Student: A tyrosine sits among leucines and charged side chains on the helices of my target, a bacterial tetratricopeptide TPR_2 repeat protein. What does that surface want from a nanobody?

The target is: MKGYRGVFSKMGENLLERYVEDLLKELQEKPNDVDLMMKLGVAYVRLKKIEEARNIYKKLKELDPHKAKELLDMIYEL

The starting nanobody is: QLQLVESGGGLVQPGGSLRLSCEASGSTIIPNYMAWYRQAPGKQRELVAWIPKTGRPNYADSVKGRFTISRDNAKNTVYLQMNSLRPEDTAIYYCAAITLGNLSLQVHWGKGTPVTVSS

Predicted starting complex, target first:
């Protein structure tokens, strides 16, 4: 399962990028939606877009400190 | 563990139609995204069509106007209606899904269903 899983993870990045685009559109309609922010942050971490994930964390911690801590832990877990 | 099972592939003449189905089973999670990829011989696997839980369809330029993706969340199934098929649509078609549960984001793949478009 190792080599093929790695290949499928790379292929899945296009789908994850489309997912991020849709989440960003939804967030424009609901700018303080904590669940959308968390979904976006997790997707950014999976795509290794750490700067974008940190930007989500900064906004999220003012709205839901518990979910923000969960995202921060993912960012630094390495 | 979520499992994806594709069906509906086969041999068809140019200009013909096929309808692919992909059922997600083994979990009650409704995927955030479902998609169809394809891989032609000697080529990289490419994203063909994708659809979020909300049902807004999206397409690669090469299939826009000819293919229609849809999903039935009650059946946890995604469909690909392929019309006006061309020989260059010949490929193994793979179902894919994104799930998010307890901060775990996973991409799932089916085994694929072959489609051959030939005279």
């Amino acid at each position: 399962m190792k080599g093929y899983r790695g290949v499928f993870s790379k292929m899945g990045e296009n789908l994850l990028e489309r997912y991020v685009e849709d989440l960003l559109k939804e967030l424009q309609e609901k700018p303080n939606d904590v669940d959308l922010m968390m979904k976006l942050g997790v997707a950014y971490v999976r795509l290794k877009k750490i700067e974008e994930a940190r930007n989500i964390y900064k906004k999220l911690k003012e709205l839901d400190p518990h979910k923000a801590k969960e995202l921060l832990d993912m960012i630094y877990e390495l | 563990q979520l499992q994806l099972v594709e069906s509906g592939g086969g041999l068809v003449q140019p200009g013909g139609s096929l309808r692919l189905s992909c059922e997600a089973s083994g979990s009650t999670i409704i995927p955030n995204y479902m998609a169809w990829y394809r891989q032609a011989p000697g080529k990289q696997r490419e994203l063909v069509a994708w659809i979020p839980k909300t049902g807004r369809p999206n397409y690669a330029d090469s299939v826009k106007g000819r293919f229609t993706i849809s999903r039935d969340n009650a059946k946890n199934t995604v469909y690909l209606q392929m019309n006006s098929l061309r020989p260059e649509d010949t490929a193994i078609y793979y179902c894919a899904a994104i799930t998010l549960g307890n901060l775990s984001l996973q991409v799932h793949w089916g085994k694929g269903t072959p489609v051959t478009v030939s005279s």

Tutor: Every structure here is predicted, and every outcome is computed from those models rather than measured. Numbering runs sequentially along each chain, with no antibody scheme. Each trial makes a substitution in the incumbent, the best design so far.

Student: The binder's R56, in CDR2, has no steady target contact. I need something at least as good as the incumbent. Does R56→K clear that bar?

Tutor: Yes, it is predicted to roughly match it. Lysine finds no steady partner either, which probably explains the tie. The incumbent keeps R56.

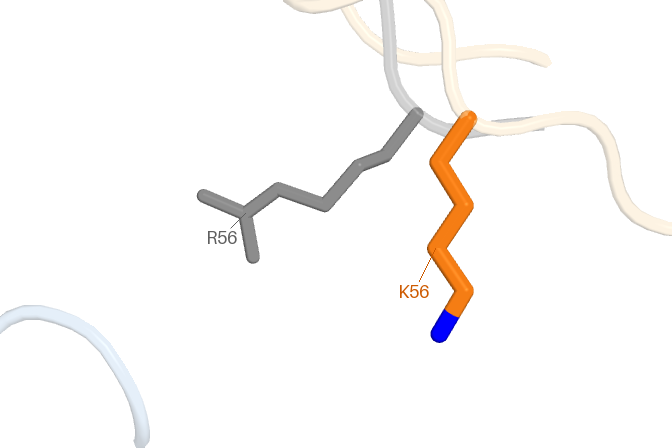
R56→K is shown with the old side chain gray and the new one orange; target residues, otherwise blue, are too distant to draw. Throughout, dashed lines are the polar contacts of just the one model drawn; a bond that most other predictions lack is treated as absent in the text.

Student: N32, in CDR1, packs against the target's tyrosine, Y19, and hydrogen-bonds to it. Is binding up, down or flat after N32→E?

Tutor: Far up, in the prediction. Glutamate keeps both interactions and reaches target K39, packing against it and forming a salt bridge. That charge pairing probably drives the gain, and E32 is carried forward.

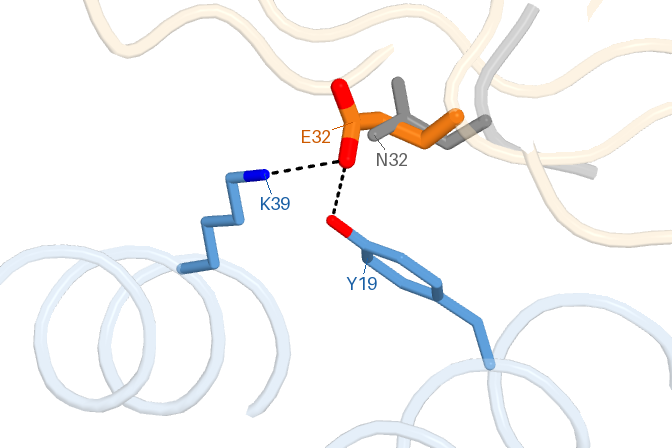
N32→E is shown with target Y19 and K39.

Student: L100, in CDR3, rests against that same lysine. How does L100→D change affinity?

Tutor: It is predicted to lower it. Aspartate only grazes target Y19 and K39. Despite its opposite charge it makes no salt bridge, and it probably sacrifices packing along the lysine's hydrocarbon stem.

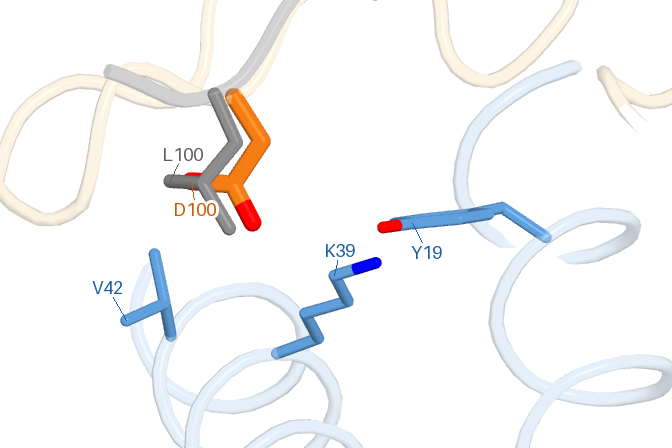
L100→D is shown with target Y19, K39 and V42.

Student: I98, also in CDR3, lies against target L15, L16 and Y19. Does I98→S give the target a stronger partner?

Tutor: No, a far weaker one is predicted. The variant cannot be placed reliably, so its contacts are unknown. A small polar serine presumably leaves that hydrophobic patch unfilled.

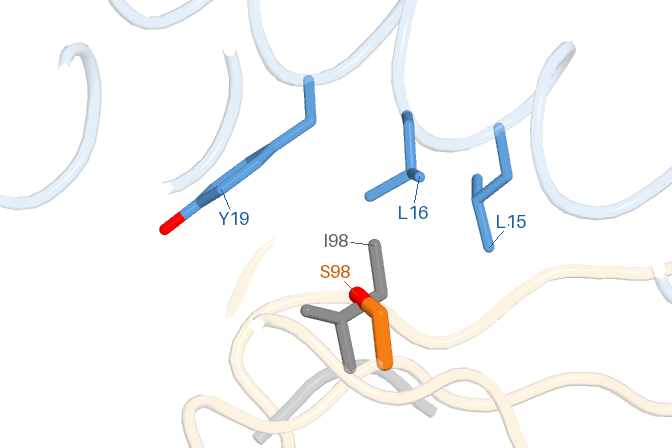
I98→S is shown with target L15, L16 and Y19.

Student: The binder's E32 engages target Y19 and K39. Is binding gained or reduced with E32→W?

Tutor: Greatly reduced, as modelled, and no trustworthy arrangement of the complex emerges. Tryptophan cannot supply the salt bridge and may be too bulky here.

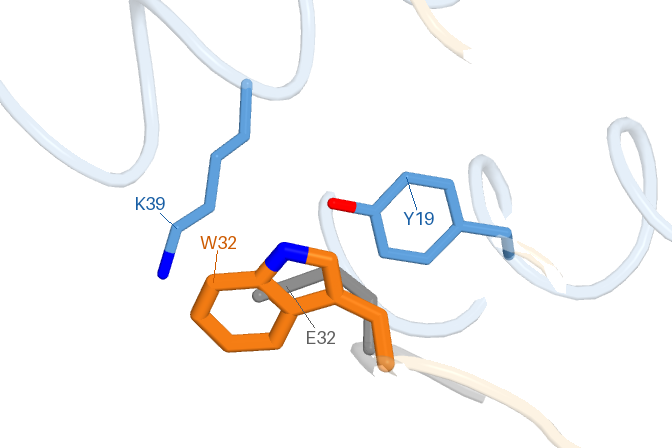
E32→W is shown with target Y19 and K39.

Student: P52, in CDR2, just brushes target D22. How would binding shift with P52→A?

Tutor: It is expected to strengthen, so A52 joins the incumbent. Alanine also just brushes D22, while binder V107 gains contact with target F8 and binder L105 loses its packing against target R46. The local contacts don't explain the gain; perhaps removing proline lets the loop settle differently.

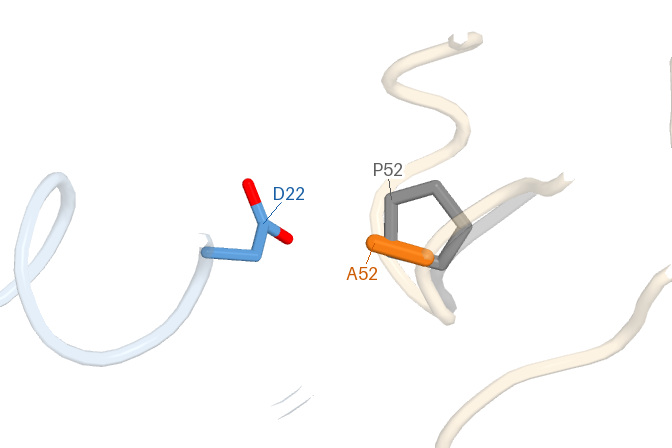
P52→A is shown with target D22.

Student: V107, in CDR3, touches target F8, G12 and L16. Is V107→T at least as good as the incumbent?

Tutor: No, its predicted binding falls short. Threonine holds no steady target contact. It resembles valine in shape, so the likely problem is a hydroxyl replacing a methyl on a nonpolar surface.

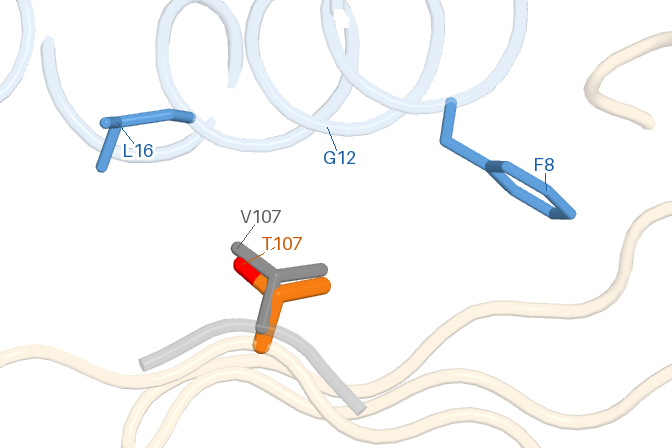
V107→T is shown with target F8, G12 and L16.

Student: Y33, in CDR1, packs against target L15, R18, Y19 and D22 and hydrogen-bonds to R18's backbone. Up, down or flat after Y33→W?

Tutor: Far down, by the computation. Tryptophan still packs against L15, R18 and Y19, and hydrogen-bonds to D22. However, binder A35 leaves L15, and the framework's Y37 loses its hydrogen bonds to the target backbone at M11 and L15. The larger ring probably pushes these neighbours away from the target.

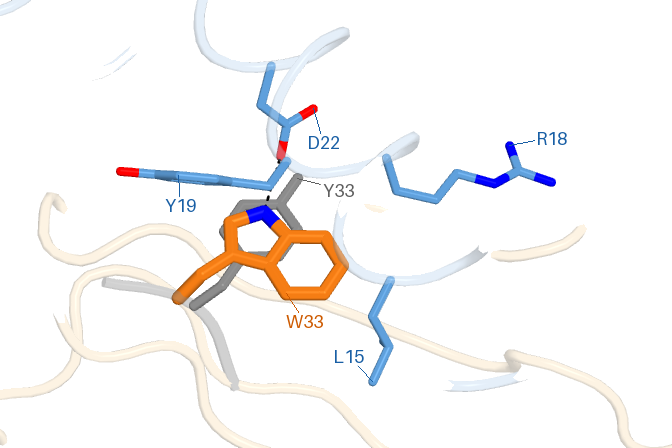
Y33→W is shown with target L15, R18, Y19 and D22.

Student: Back at binder I98, against target L15, L16 and Y19, what does I98→L do to affinity?

Tutor: It lowers the predicted affinity. Leucine keeps L16 and Y19 but loses L15, and several surrounding contacts rearrange. Taken with serine, this suggests that the patch needs isoleucine's shape as well as its hydrophobicity.

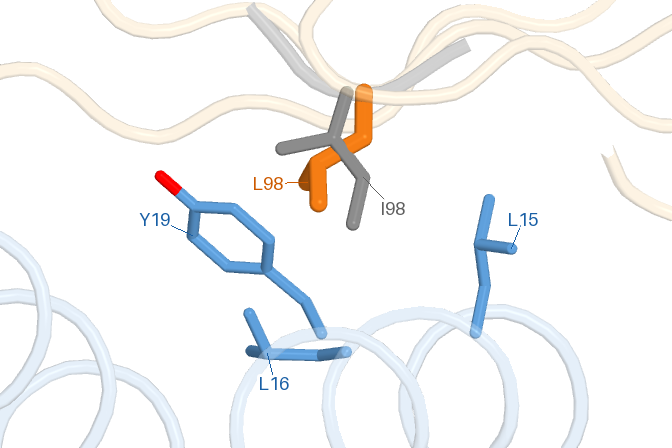
I98→L is shown with target L15, L16 and Y19.

Student: Binder L100 leans on target K39. Does L100→W make a stronger partner?

Tutor: No, the prediction is a roughly equivalent one, so L100 stays. Tryptophan covers target M38, K39 and V42, but binder E32 loses packing against K39, and binder L105 trades target L16 for Y19. The gains and losses may cancel.

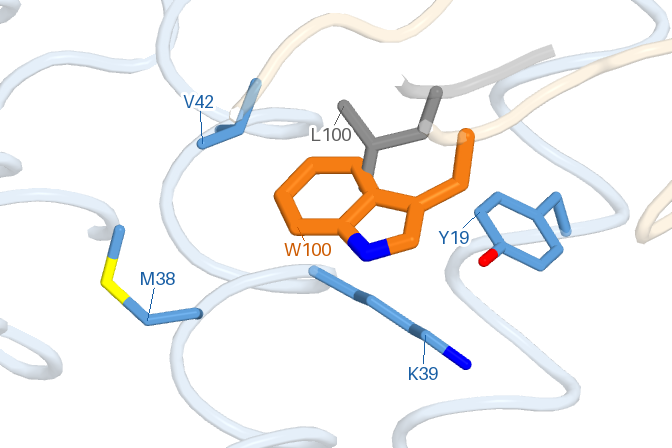
L100→W is shown with target Y19, M38, K39 and V42.

Student: L103, in CDR3, meets target M38, E70 and M74. Is binding gained or reduced with L103→H?

Tutor: Reduced, in the model. Histidine keeps both methionines and hydrogen-bonds to E70, while binder V107 loses target F8. The new bond probably fails to repay the cost of putting a polar ring beside nonpolar side chains.

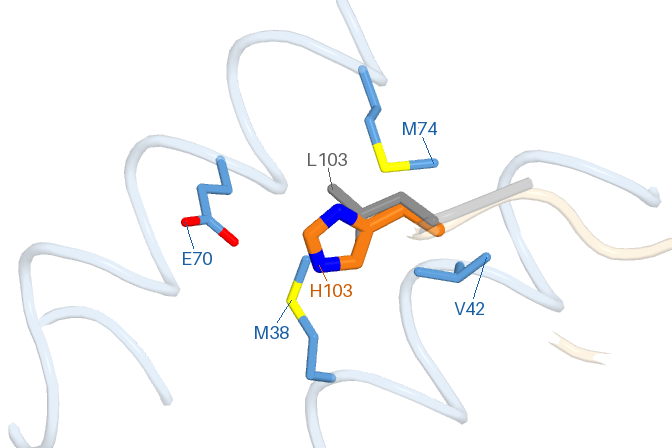
L103→H is shown with target M38, V42, E70 and M74.

Student: L105, in CDR3, nestles among target F8, L16, V42 and A43, with a backbone hydrogen bond to R46. How would binding respond to L105→I?

Tutor: It is expected to weaken. Isoleucine touches target F8, L16, Y19, V42 and R46, but loses A43 and the hydrogen bond. Branching nearer the backbone may keep the loop from seating as well.

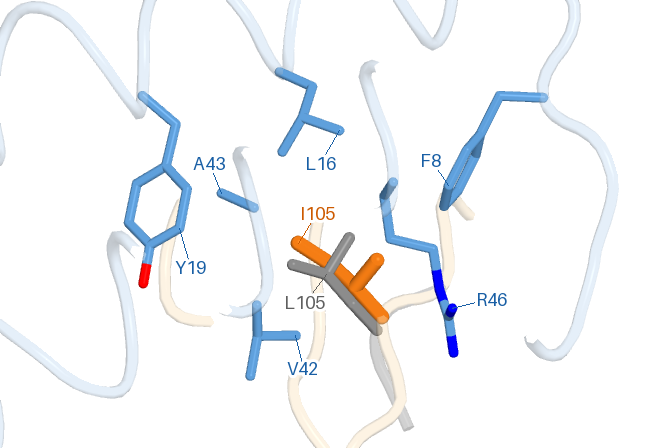
L105→I is shown with target F8, L16, Y19, V42, A43 and R46.

Student: A35, in CDR1, touches target L15. Does A35→M at least match the incumbent?

Tutor: No, it is predicted to fall far short. Methionine still touches L15, but binder Y33 loses that leucine and its bond to target R18's backbone, and binder Y37 loses its bond to target M11's backbone. The longer side chain probably acts as a wedge.

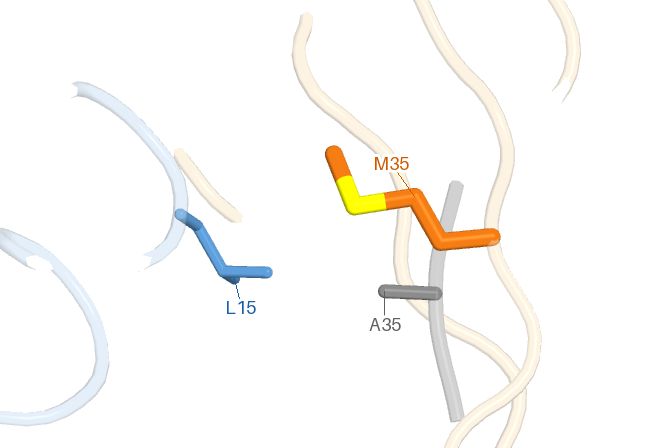
A35→M is shown with target L15.

Student: Binder Y33 spans target L15, R18, Y19 and D22. Is binding up, down or flat with Y33→T?

Tutor: Up, as predicted, and T33 enters the incumbent. Threonine packs against Y19 and hydrogen-bonds to D22. Binder Y37, A52 and T54 gain packing against target N14, D22 and E26 respectively, though some contacts go, including binder A35's with L15. Tryptophan also bonds to D22, so the likelier advantage is smaller size, letting CDR2 approach.

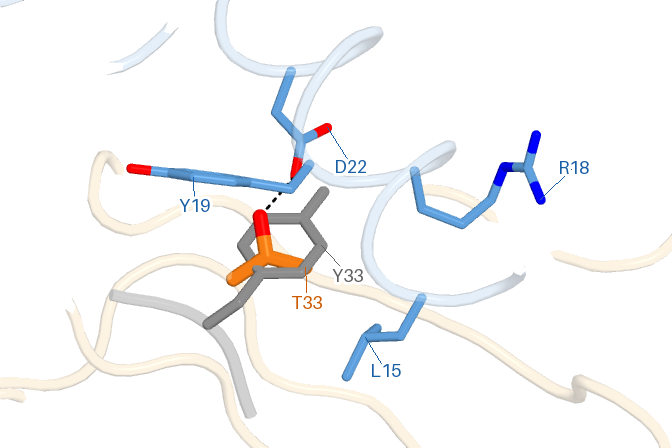
Y33→T is shown with target L15, R18, Y19 and D22.

Student: In this incumbent, L100 still rests on target K39. How does L100→F change affinity?

Tutor: It leaves the computed affinity about unchanged, so leucine stays. Phenylalanine keeps K39 and adds target V42, but binder L105 loses packing against target F8 and R46, which may offset the addition.

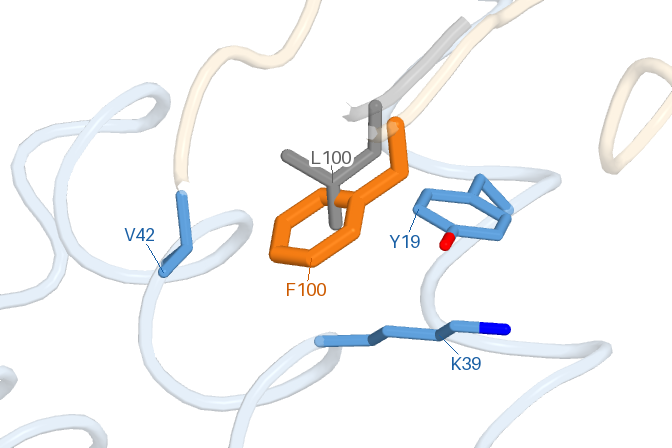
L100→F is shown with target Y19, K39 and V42.

Student: At that same contact with target K39, does L100→Y give a stronger partner?

Tutor: No, it is modelled as about equivalent, and the incumbent stands. Tyrosine also reaches target K39 and V42, while binder L105 loses packing against target F8, L16 and R46. Again, a ring seems to redistribute contact without net benefit.

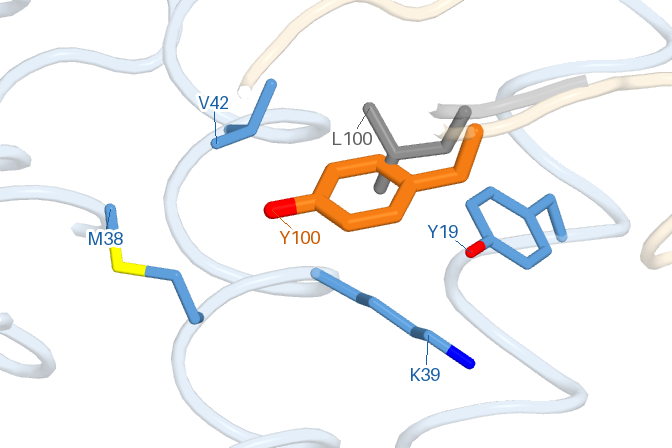
L100→Y is shown with target Y19, M38, K39 and V42.

Student: Which design ranks best overall?

Tutor: The one carrying N32→E, P52→A and Y33→T. Its interface is confidently modelled, and its predicted binding is far better than the start's.

Its sequence is: QLQLVESGGGLVQPGGSLRLSCEASGSTIIPETMAWYRQAPGKQRELVAWIAKTGRPNYADSVKGRFTISRDNAKNTVYLQMNSLRPEDTAIYYCAAITLGNLSLQVHWGKGTPVTVSS

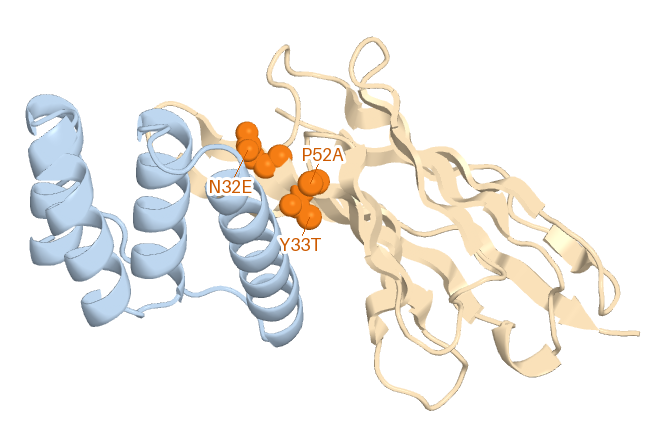
The whole final complex is shown with the target pale blue, the binder pale orange and the side chains that differ from the start as orange spheres.

Student: So what does this target want from a binder?

Tutor: The predictions favor a closely fitted hydrophobic CDR3: I98 against target L15, L16 and Y19, L103 against M38 and M74, L105 among L16, V42 and A43, and V107 against F8 and G12. Binder position 100 accepts leucine or an aromatic ring about equally, while the framework's Y37, R45 and W109 cover target M11.

In CDR1, they favor glutamate at 32, engaging target Y19 and K39, and a compact threonine at 33, bonding to target D22. In CDR2, alanine is preferred to proline at 52.

They disfavor tryptophan at binder positions 32 and 33, a long side chain at 35, and the polar replacements tried at 98, 103 and 107, along with aspartate at 100. Even exchanging leucine and isoleucine at 98 or 105 lowers predicted binding, so preserve the branching along with the hydrophobicity.